Changing side chains on a minibinder for a macrolide transporter protein

The starting design was a 92-residue minibinder that laid two helices against its target, a bacterial macrolide ABC transporter ATP-binding protein. Structures and outcomes alike were computed rather than measured, with each binding change reflecting how a prediction model judged the variant's interface.

Target sequence: MIEAYKINKTYYTTKKPLKVLHDVEIRIKRGRFVSIVGPSGSGKSTLLHILALLDRFDSGEYFLDNHNINLMDDKEITGLRREKIGVIFQNFYLFQYFNVFKNVELPLIIRGYPPKERKRMVEEVMEEMGLIDRLKHLPNELSGGEQQRVAIARAIVSEPEILFADEPTGNLDSRTGMKIFEILKRLNKEKGMTILFVTHNLELARLADEIIYLKDGRIVV

Starting design: MSRVNRELKKLFFEVVAAIIEFLIEVGDKDELADFIYSIERLIASGYSLDEKVEIMRDRIRELAEKYDDERIYEIFRIFESRYEELRRRRRR

In silico complex, binder last:
């Protein structure tokens, strides 16, 4: 589960600091499907990136699966990401010069799985995504919906405990986006995957177990 | 200057792929994880393309110092040559 207390974040990208998160408090129970919703500039992607260990926070306390993030160094954070976390990005973030098979197997290489077992695990997850026939393709040969399914496969192949999704349907038409959402919902219901996603789409957000509203870097309600 | 930006983005991802393959070949799973996750952080950041490429150059230099290996030196030389060419074209 996620337990975050009084999380603050400021960016220093110009002469003026920009405080993006203001004493944010959030708790997520294991096995929940949770949405963070808010307008553009609300800080929802910043919050998700901090919780996914992609970015640091300035102050507050953060516990991920009972690990105190405040006490962990970079090597320990890398280990935690390796074992616990899957991440899905709006722009897919597939390595464009690797084929689909290679993209999906990278988390398994990082964990030290032998080649024969990696092949079996990749093929199983790609069959679940309906893309077994795409293993030799490069990402730029795939539709956006296909690329996002490959990104989901990469994120789940090592069986993480929590999946973070940053606007997972934001670059997709409504029909394709709903198919991606249905895959995420199935992972939650059938595999008990804890899922946190950010979106500006209230209709999708309402289909989660919980909705967390963020405005101007603050939790609202 | 969208053509130069496209070439710069291409260089970035070509180098990322080359480094990942090098790290797989040397069998350093911890460094491979660190590298992949640092690229994810870089993609998630608010940095410009130029800033991302500069950070990548620093990472290649660090890896070259760590491994003292001709394969990583070659990656660095190709990156430097290509990056300098693109910078000259932009200054025109």
């Amino acid at each position: 589960m996620i337990e975050a207390y009084k999380i603050n974040k400021t960016y220093y990208t110009t002469k003026k600091p920009l405080k993006v998160l203001h004493d944010v408090e959030i708790r997520i129970k294991r096995g929940r499907f949770v949405s963070i919703v808010g307008p553009s500039g609300s800080g929802k992607s910043t919050l998700l990136h901090i919780l996914a260990l992609l970015d640091r926070f300035d102050s507050g306390e953060y516990f991920l699966d009972n690990h105190n993030i405040n006490l962990m160094d970079d090597k320990e954070i890398t280990g935690l990401r390796r074992e616990k976390i899957g991440v899905i990005f709006q722009n897919f973030y597939l390595f464009q010069y690797f084929n689909v098979f290679k993209n999906v197997e990278l988390p398994l290489i990082i964990r030290g799985y032998p080649p024969k077992e990696r092949k079996r695990m990749v093929e199983e997850v790609m069959e679940e995504m309906g893309l077994i026939d795409r293993l030799k393709h490069l990402p730029n040969e795939l539709s956006g919906g296909e690329q996002q399914r490959v990104a989901i496969a990469r994120a789940i192949v090592s069986e993480p405990e929590i999946l973070f999704a940053d606007e997972p349907t934001g670059n997709l038409d409504s029909r394709t986006g709903m198919k991606i959402f249905e895959i995420l919902k199935r992972l939650n219901k059938e595999k008990g995957m804890t899922i946190l996603f950010v979106t500006h789409n209230l209709e999708l957000a309402r289909l989660a177990d919980e909705i967390i509203y963020l405005k101007d870097g603050r939790i609202v309600v | 200057m969208s053509r130069v930006n496209r070439e710069l983005k291409k260089l970035f991802f070509e180098v990322v792929a080359a480094i990942i393959e090098f790290l797989i070949e040397v069998g350093d799973k911890d460094e491979l994880a660190d590298f992949i996750y640092s690229i994810e952080r870089l993609i998630a950041s608010g940095y410009s393309l130029d800033e991302k490429v500069e950070i990548m150059r620093d990472r290649i230099r660090e890896l070259a110092e760590k491994y003292d290996d001709e394969r990583i030196y070659e990656i660095f030389r190709i990156f430097e040559s290509r990056y300098e060419e693109l910078r000259r074209r932009r200054r025109r």

The binder's first helix, from F13 to I24, ran along target F95, Y97, F98 and I109, with binder E21 pairing with target K102. On the second helix, L32, A33 and I36 gathered around target I110, while D30 and E40 formed salt bridges to target R82 and R81. Each trial changed the reference, meaning the best design so far, and was compared with it.

For K29->L, D30->N and Y37->V, the model expected binding to fall. Neutral N30 gave up the salt bridge to target R82, and L29 only skimmed the area around target G112. The tyrosine had spanned target T78, R81 and R82, whereas the short valine kept only R81. Any of these losses could have mattered.

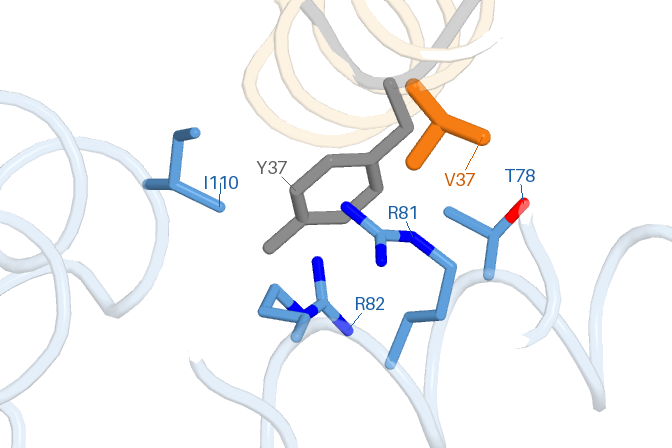
Y37->V beside target T78, R81 and R82, with the old side chain gray, the new one orange and target residues blue. Each close-up shows one of several predicted models, with close polar atoms joined by dashes; the text follows the consensus of the predictions, so the two can differ.

In the next prediction, A17->R, I20->Y and I43->T appeared to compromise binding severely. The original residues had rested against target F95, F98 and Y93. The variant could not be placed reliably, so crowding by the larger arginine and tyrosine was only a guess.

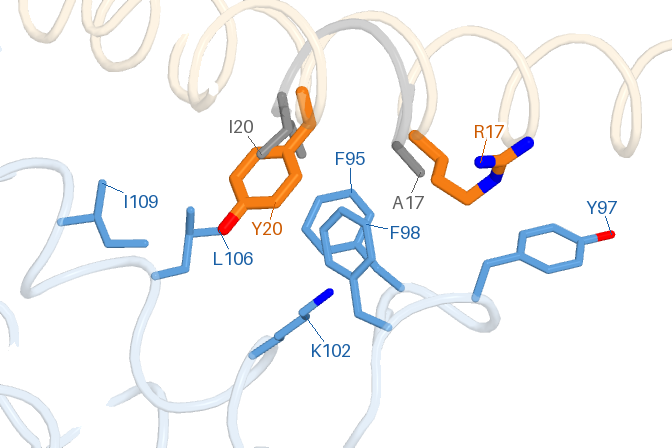
I20->Y and A17->R near target F95, Y97 and F98.

What Y37->W, E40->N and R41->T did was sharply reduce predicted binding. The tryptophan met target L54 and R81 but left T78 and R82, and T41 hardly reached target L54. N40 lost the salt bridge to target R81, plausibly a costly loss, though it was not tested alone.

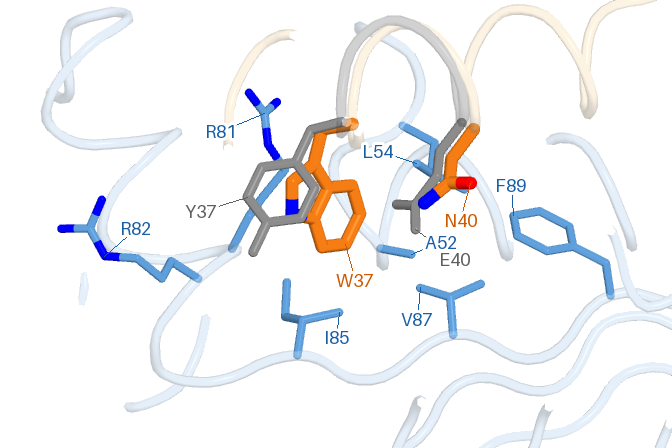
Y37->W and E40->N among target L54, R81, R82 and F89.

For F13->Y, the model expected binding to hold. The phenylalanine had leaned on target Y97, while the tyrosine just grazed Y93 and Y97. That ring contact seemed to contribute little, and the reference stayed.

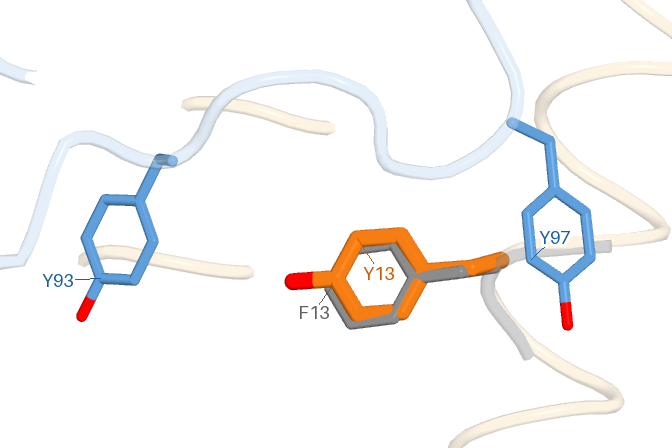
F13->Y beside target Y93 and Y97.

As modelled, K10->M, A17->D and Y37->F appeared neutral and were not kept. Position 10 remained peripheral, and D17 traded contact with target F98 for F95, Y97 and hydrogen bonds to the target backbone at Q96 and Y97. F37 retained the tyrosine's partners, suggesting that the ring mattered more than its hydroxyl.

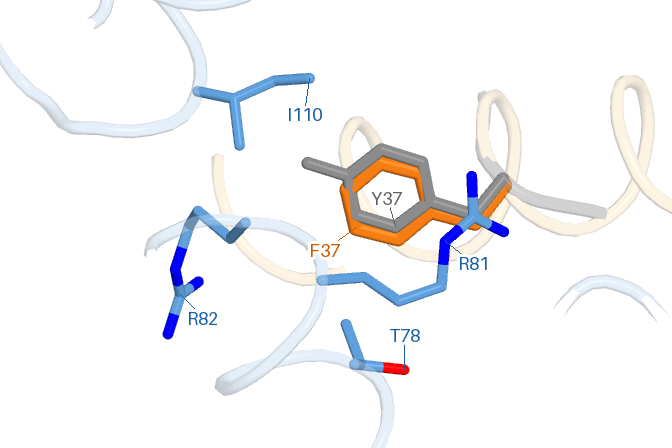
Y37->F against target T78, R81 and R82.

What D30->K did was lower predicted binding. Reversing the charge broke the salt bridge to target R82 and left the lysine only brushing target K75. Binder D34 also lost its hydrogen bond to target T78. This lone change suggested that an acid suited this positively charged patch.

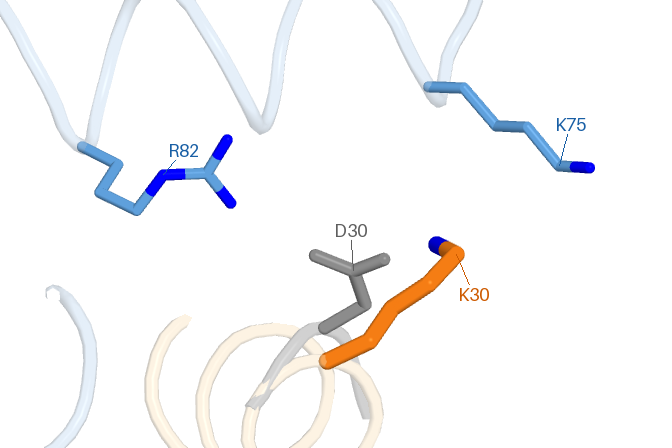
D30->K near target K75 and R82.

For E14->L, A17->V and A33->L, the model expected binding to drop steeply. L14 stayed on target Y97, V17 added Y97 to F98, and L33 reached beyond target I110 to T78 and R82. However, binder K29 came off target G112 and binder Y37 off R82, so the added bulk may have displaced its neighbors.

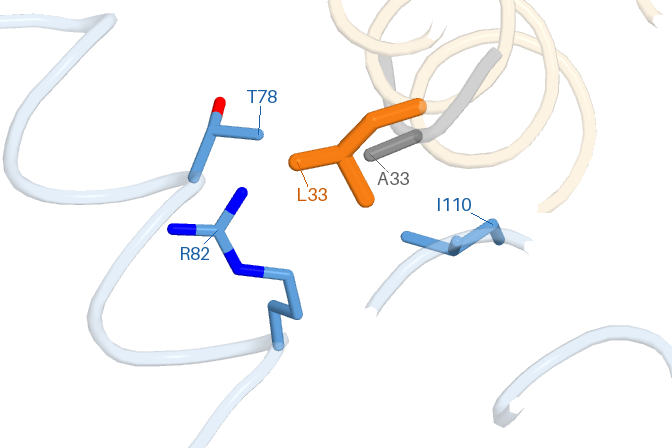
A33->L beside target T78, R82 and I110.

In the prediction, K29->L, L32->Y and E40->M appeared to compromise binding badly. L29 made only faint contact, and Y32 added target I109 while binder I36 lost target L106. Methionine could not replace the glutamate's salt bridge to target R81, the second large decline to involve losing that pair.

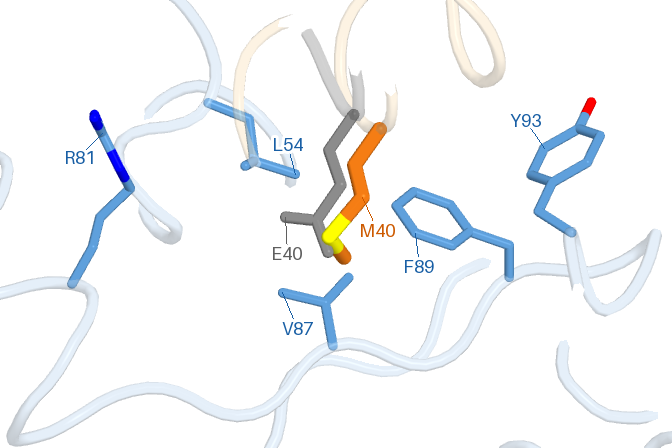
E40->M near target R81, V87 and F89.

What A17->S, I24->F and A33->G did was weaken predicted binding. S17 shifted from target F98 to Y97, F24 stayed on target I109, and G33 nearly lost target I110. Glycine removes a nonpolar methyl group and tends to loosen helices, either of which might have contributed.

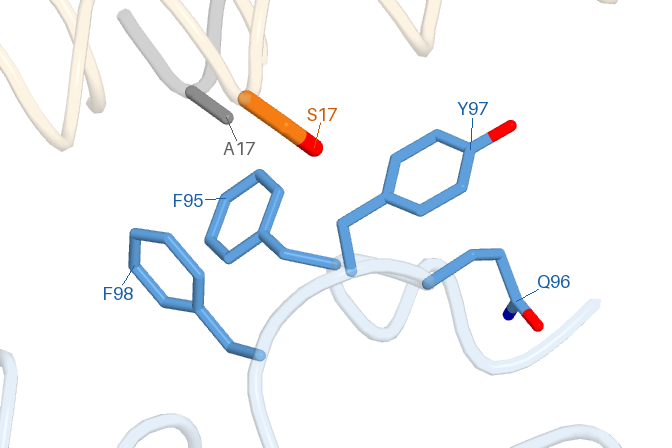
A17->S near target F95, Y97 and F98.

For I43->R, the model expected binding to rise. The isoleucine had simply rested against target Y93. The arginine kept that contact and added hydrogen bonds, including to the target backbone at Y93 and L94. A long polar side chain probably suited the exposed backbone of this loop. The variant became the reference.

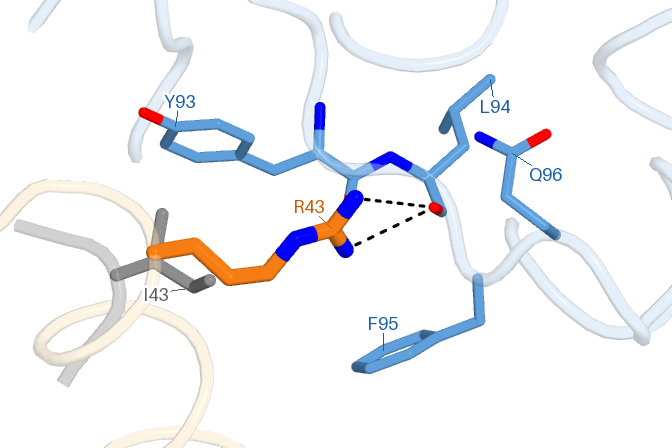
I43->R along target Y93, L94 and F95.

As modelled, E14->K, E21->N and A44->I appeared to boost binding. K14 stayed against target Y97, and N21 replaced the salt bridge to target K102 with a hydrogen bond. Where the alanine had made only light contact in the reference, I44 settled against target H49, L54 and F89. Filling that largely nonpolar space was a plausible explanation, but no change was isolated. All three were carried forward with R43.

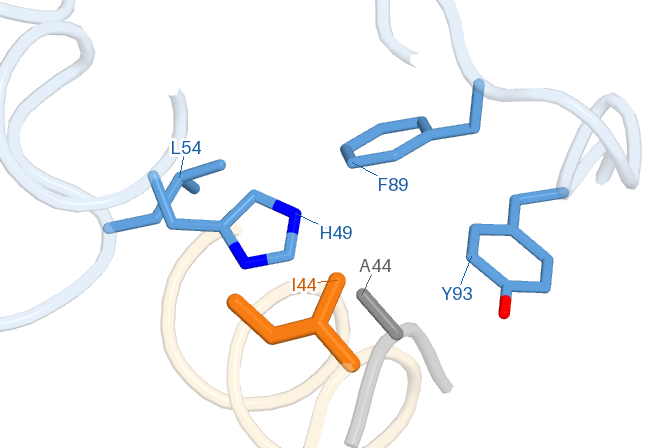
A44->I among target H49, L54 and F89.

What F13->Y, I24->E and K29->L did was leave predicted binding about where it was. Y13 kept target Y97, and E24 gained a salt bridge to target K102 while still touching I109. L29 loosened the lysine's contacts with target I110 and G112. None was adopted, but leucine at 29 was evidently tolerable in this setting.

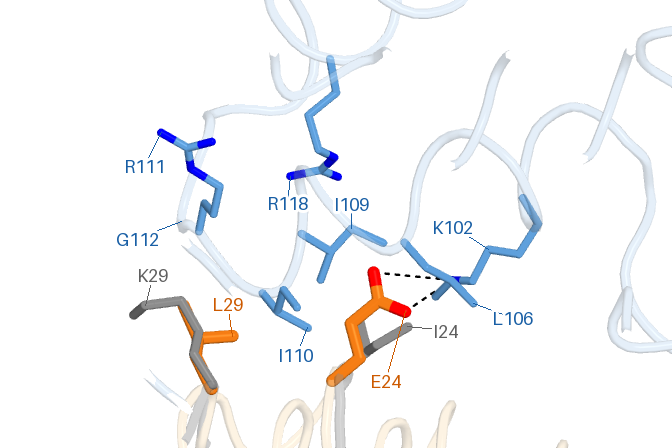
K29->L and I24->E near target K102, I109, I110 and G112.

For K29->M, L32->M and Y37->Q, the model expected binding to decline. Both methionines lay against target I109 and I110, but binder I36 lost target L106 and I110. Q37 hydrogen-bonded to target T78 while giving up the tyrosine's bond to the target R82 backbone. The new contacts apparently did not make up for those lost.

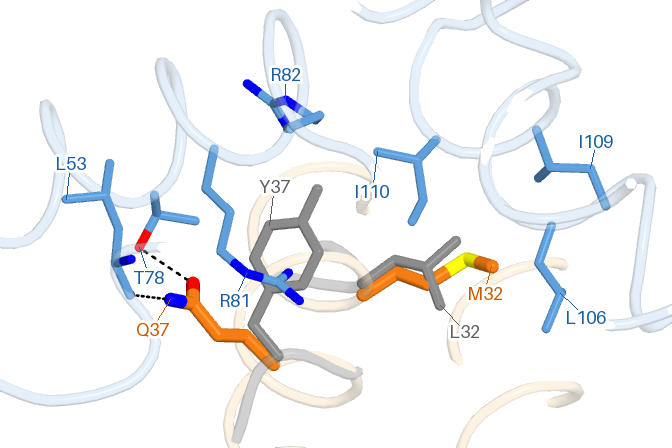
Y37->Q and L32->M near target T78, R81, I109 and I110.

In the prediction, N21->D, K29->W and A33->Y appeared to compromise binding. D21 restored a salt bridge to target K102, W29 added target I109, and Y33 reached target T78, R81 and R82. Meanwhile binder D34 and Y37 lost target T78, and binder I36 lost target I110. Again, a larger residue at 33 came with disturbed neighbors.

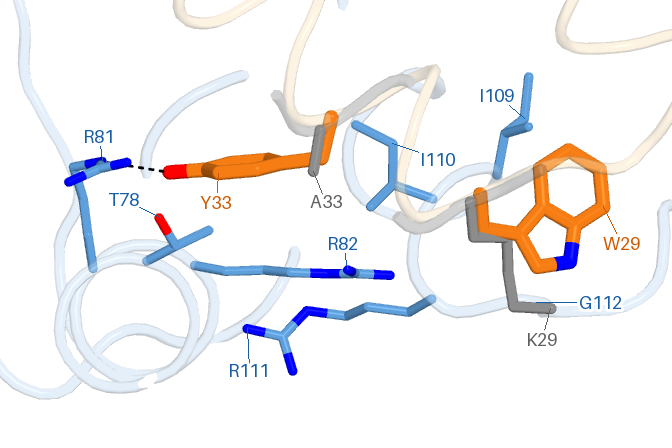
K29->W and A33->Y near target T78, R82, I109 and I110.

What F13->K, N21->Y and I36->N did was greatly reduce predicted binding. K13 still met target Y97, but Y21 lost the hydrogen bond to target K102 and most of its contact with F98. The isoleucine had sat among target F95, L106 and I110, and asparagine kept only I110. A polar amide was probably a poor match for that greasy patch.

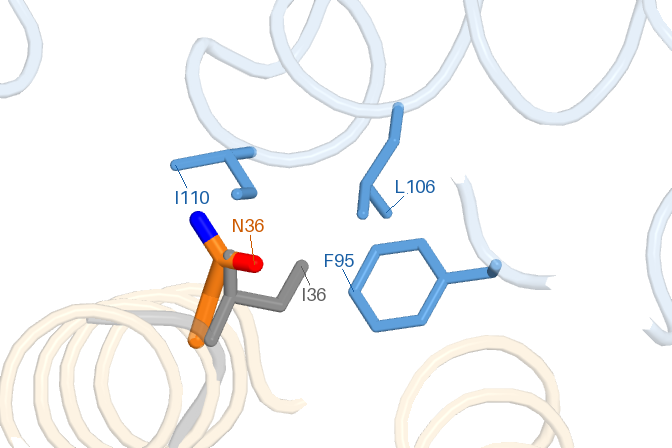
I36->N among target F95, L106 and I110.

For K10->E, V16->A and D34->E, the model expected binding to hold, and the reference stood. E10 remained marginal, A16 gave up the valine's contact with target F95, and E34 preserved the hydrogen bond to target T78. Either acid seemed to serve at 34.

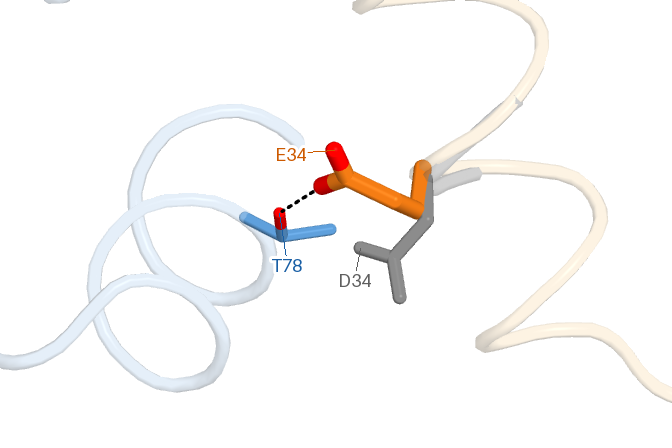
D34->E beside target T78.

As modelled, I24->E alone appeared neutral and was not kept. The glutamate retained the isoleucine's contact with target I109 and paired with target K102. The new salt bridge brought no evident benefit, perhaps because it only repaid the cost of taking charged groups out of water.

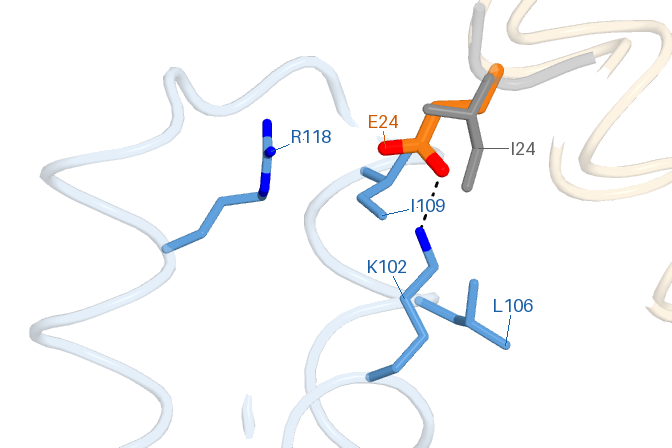
I24->E near target K102 and I109.

What K29->R, I36->V and R43->E did was leave predicted binding essentially unchanged, so the reference stayed. R29 added a hydrogen bond to the target R111 backbone, and V36 kept the isoleucine's nonpolar partners. E43 retained contact and a backbone hydrogen bond with target Y93 but lost the bond to L94. Either gains offset losses, or arginine was not the only useful residue at 43.

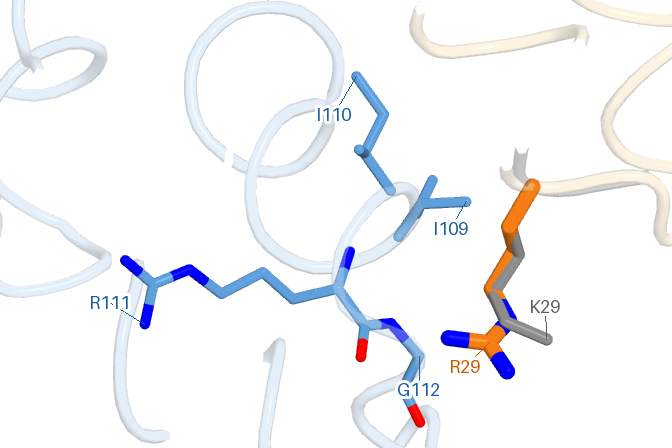
K29->R beside target I110, R111 and G112.

The best design overall carried E14->K, E21->N, I43->R and A44->I. It was predicted to bind better than the start, with a confidently modelled interface.

Final design: MSRVNRELKKLFFKVVAAIINFLIEVGDKDELADFIYSIERLRISGYSLDEKVEIMRDRIRELAEKYDDERIYEIFRIFESRYEELRRRRRR

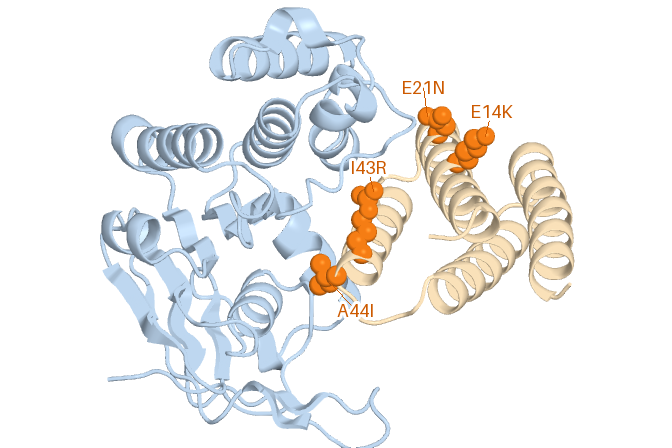
The whole final complex, with the target pale blue, the binder pale orange and the side chains that differ from the start as orange spheres.

Against this target, the predictions favored a nonpolar center flanked by polar contacts. In the center, they favored isoleucine or valine at binder position 36 against target F95, L106 and I110, with binder I20, L32 and A33 retained. Around it, they favored acids at binder 30 and 40 for target R82 and R81, and tyrosine or phenylalanine at 37. Arginine at 43, bonding to the target Y93 loop, was the only predicted gain traced to a single change. Isoleucine at 44, against target H49, L54 and F89, came with K14 and N21 in the other.

Binder positions 10, 13, 24 and 29 looked more forgiving, and extra contacts did not reliably raise predicted binding. The predictions argued against removing the acids at 30 and 40, replacing alanine at 33, enlarging 32 or making 36 polar, although most of those warnings came from changes made in groups.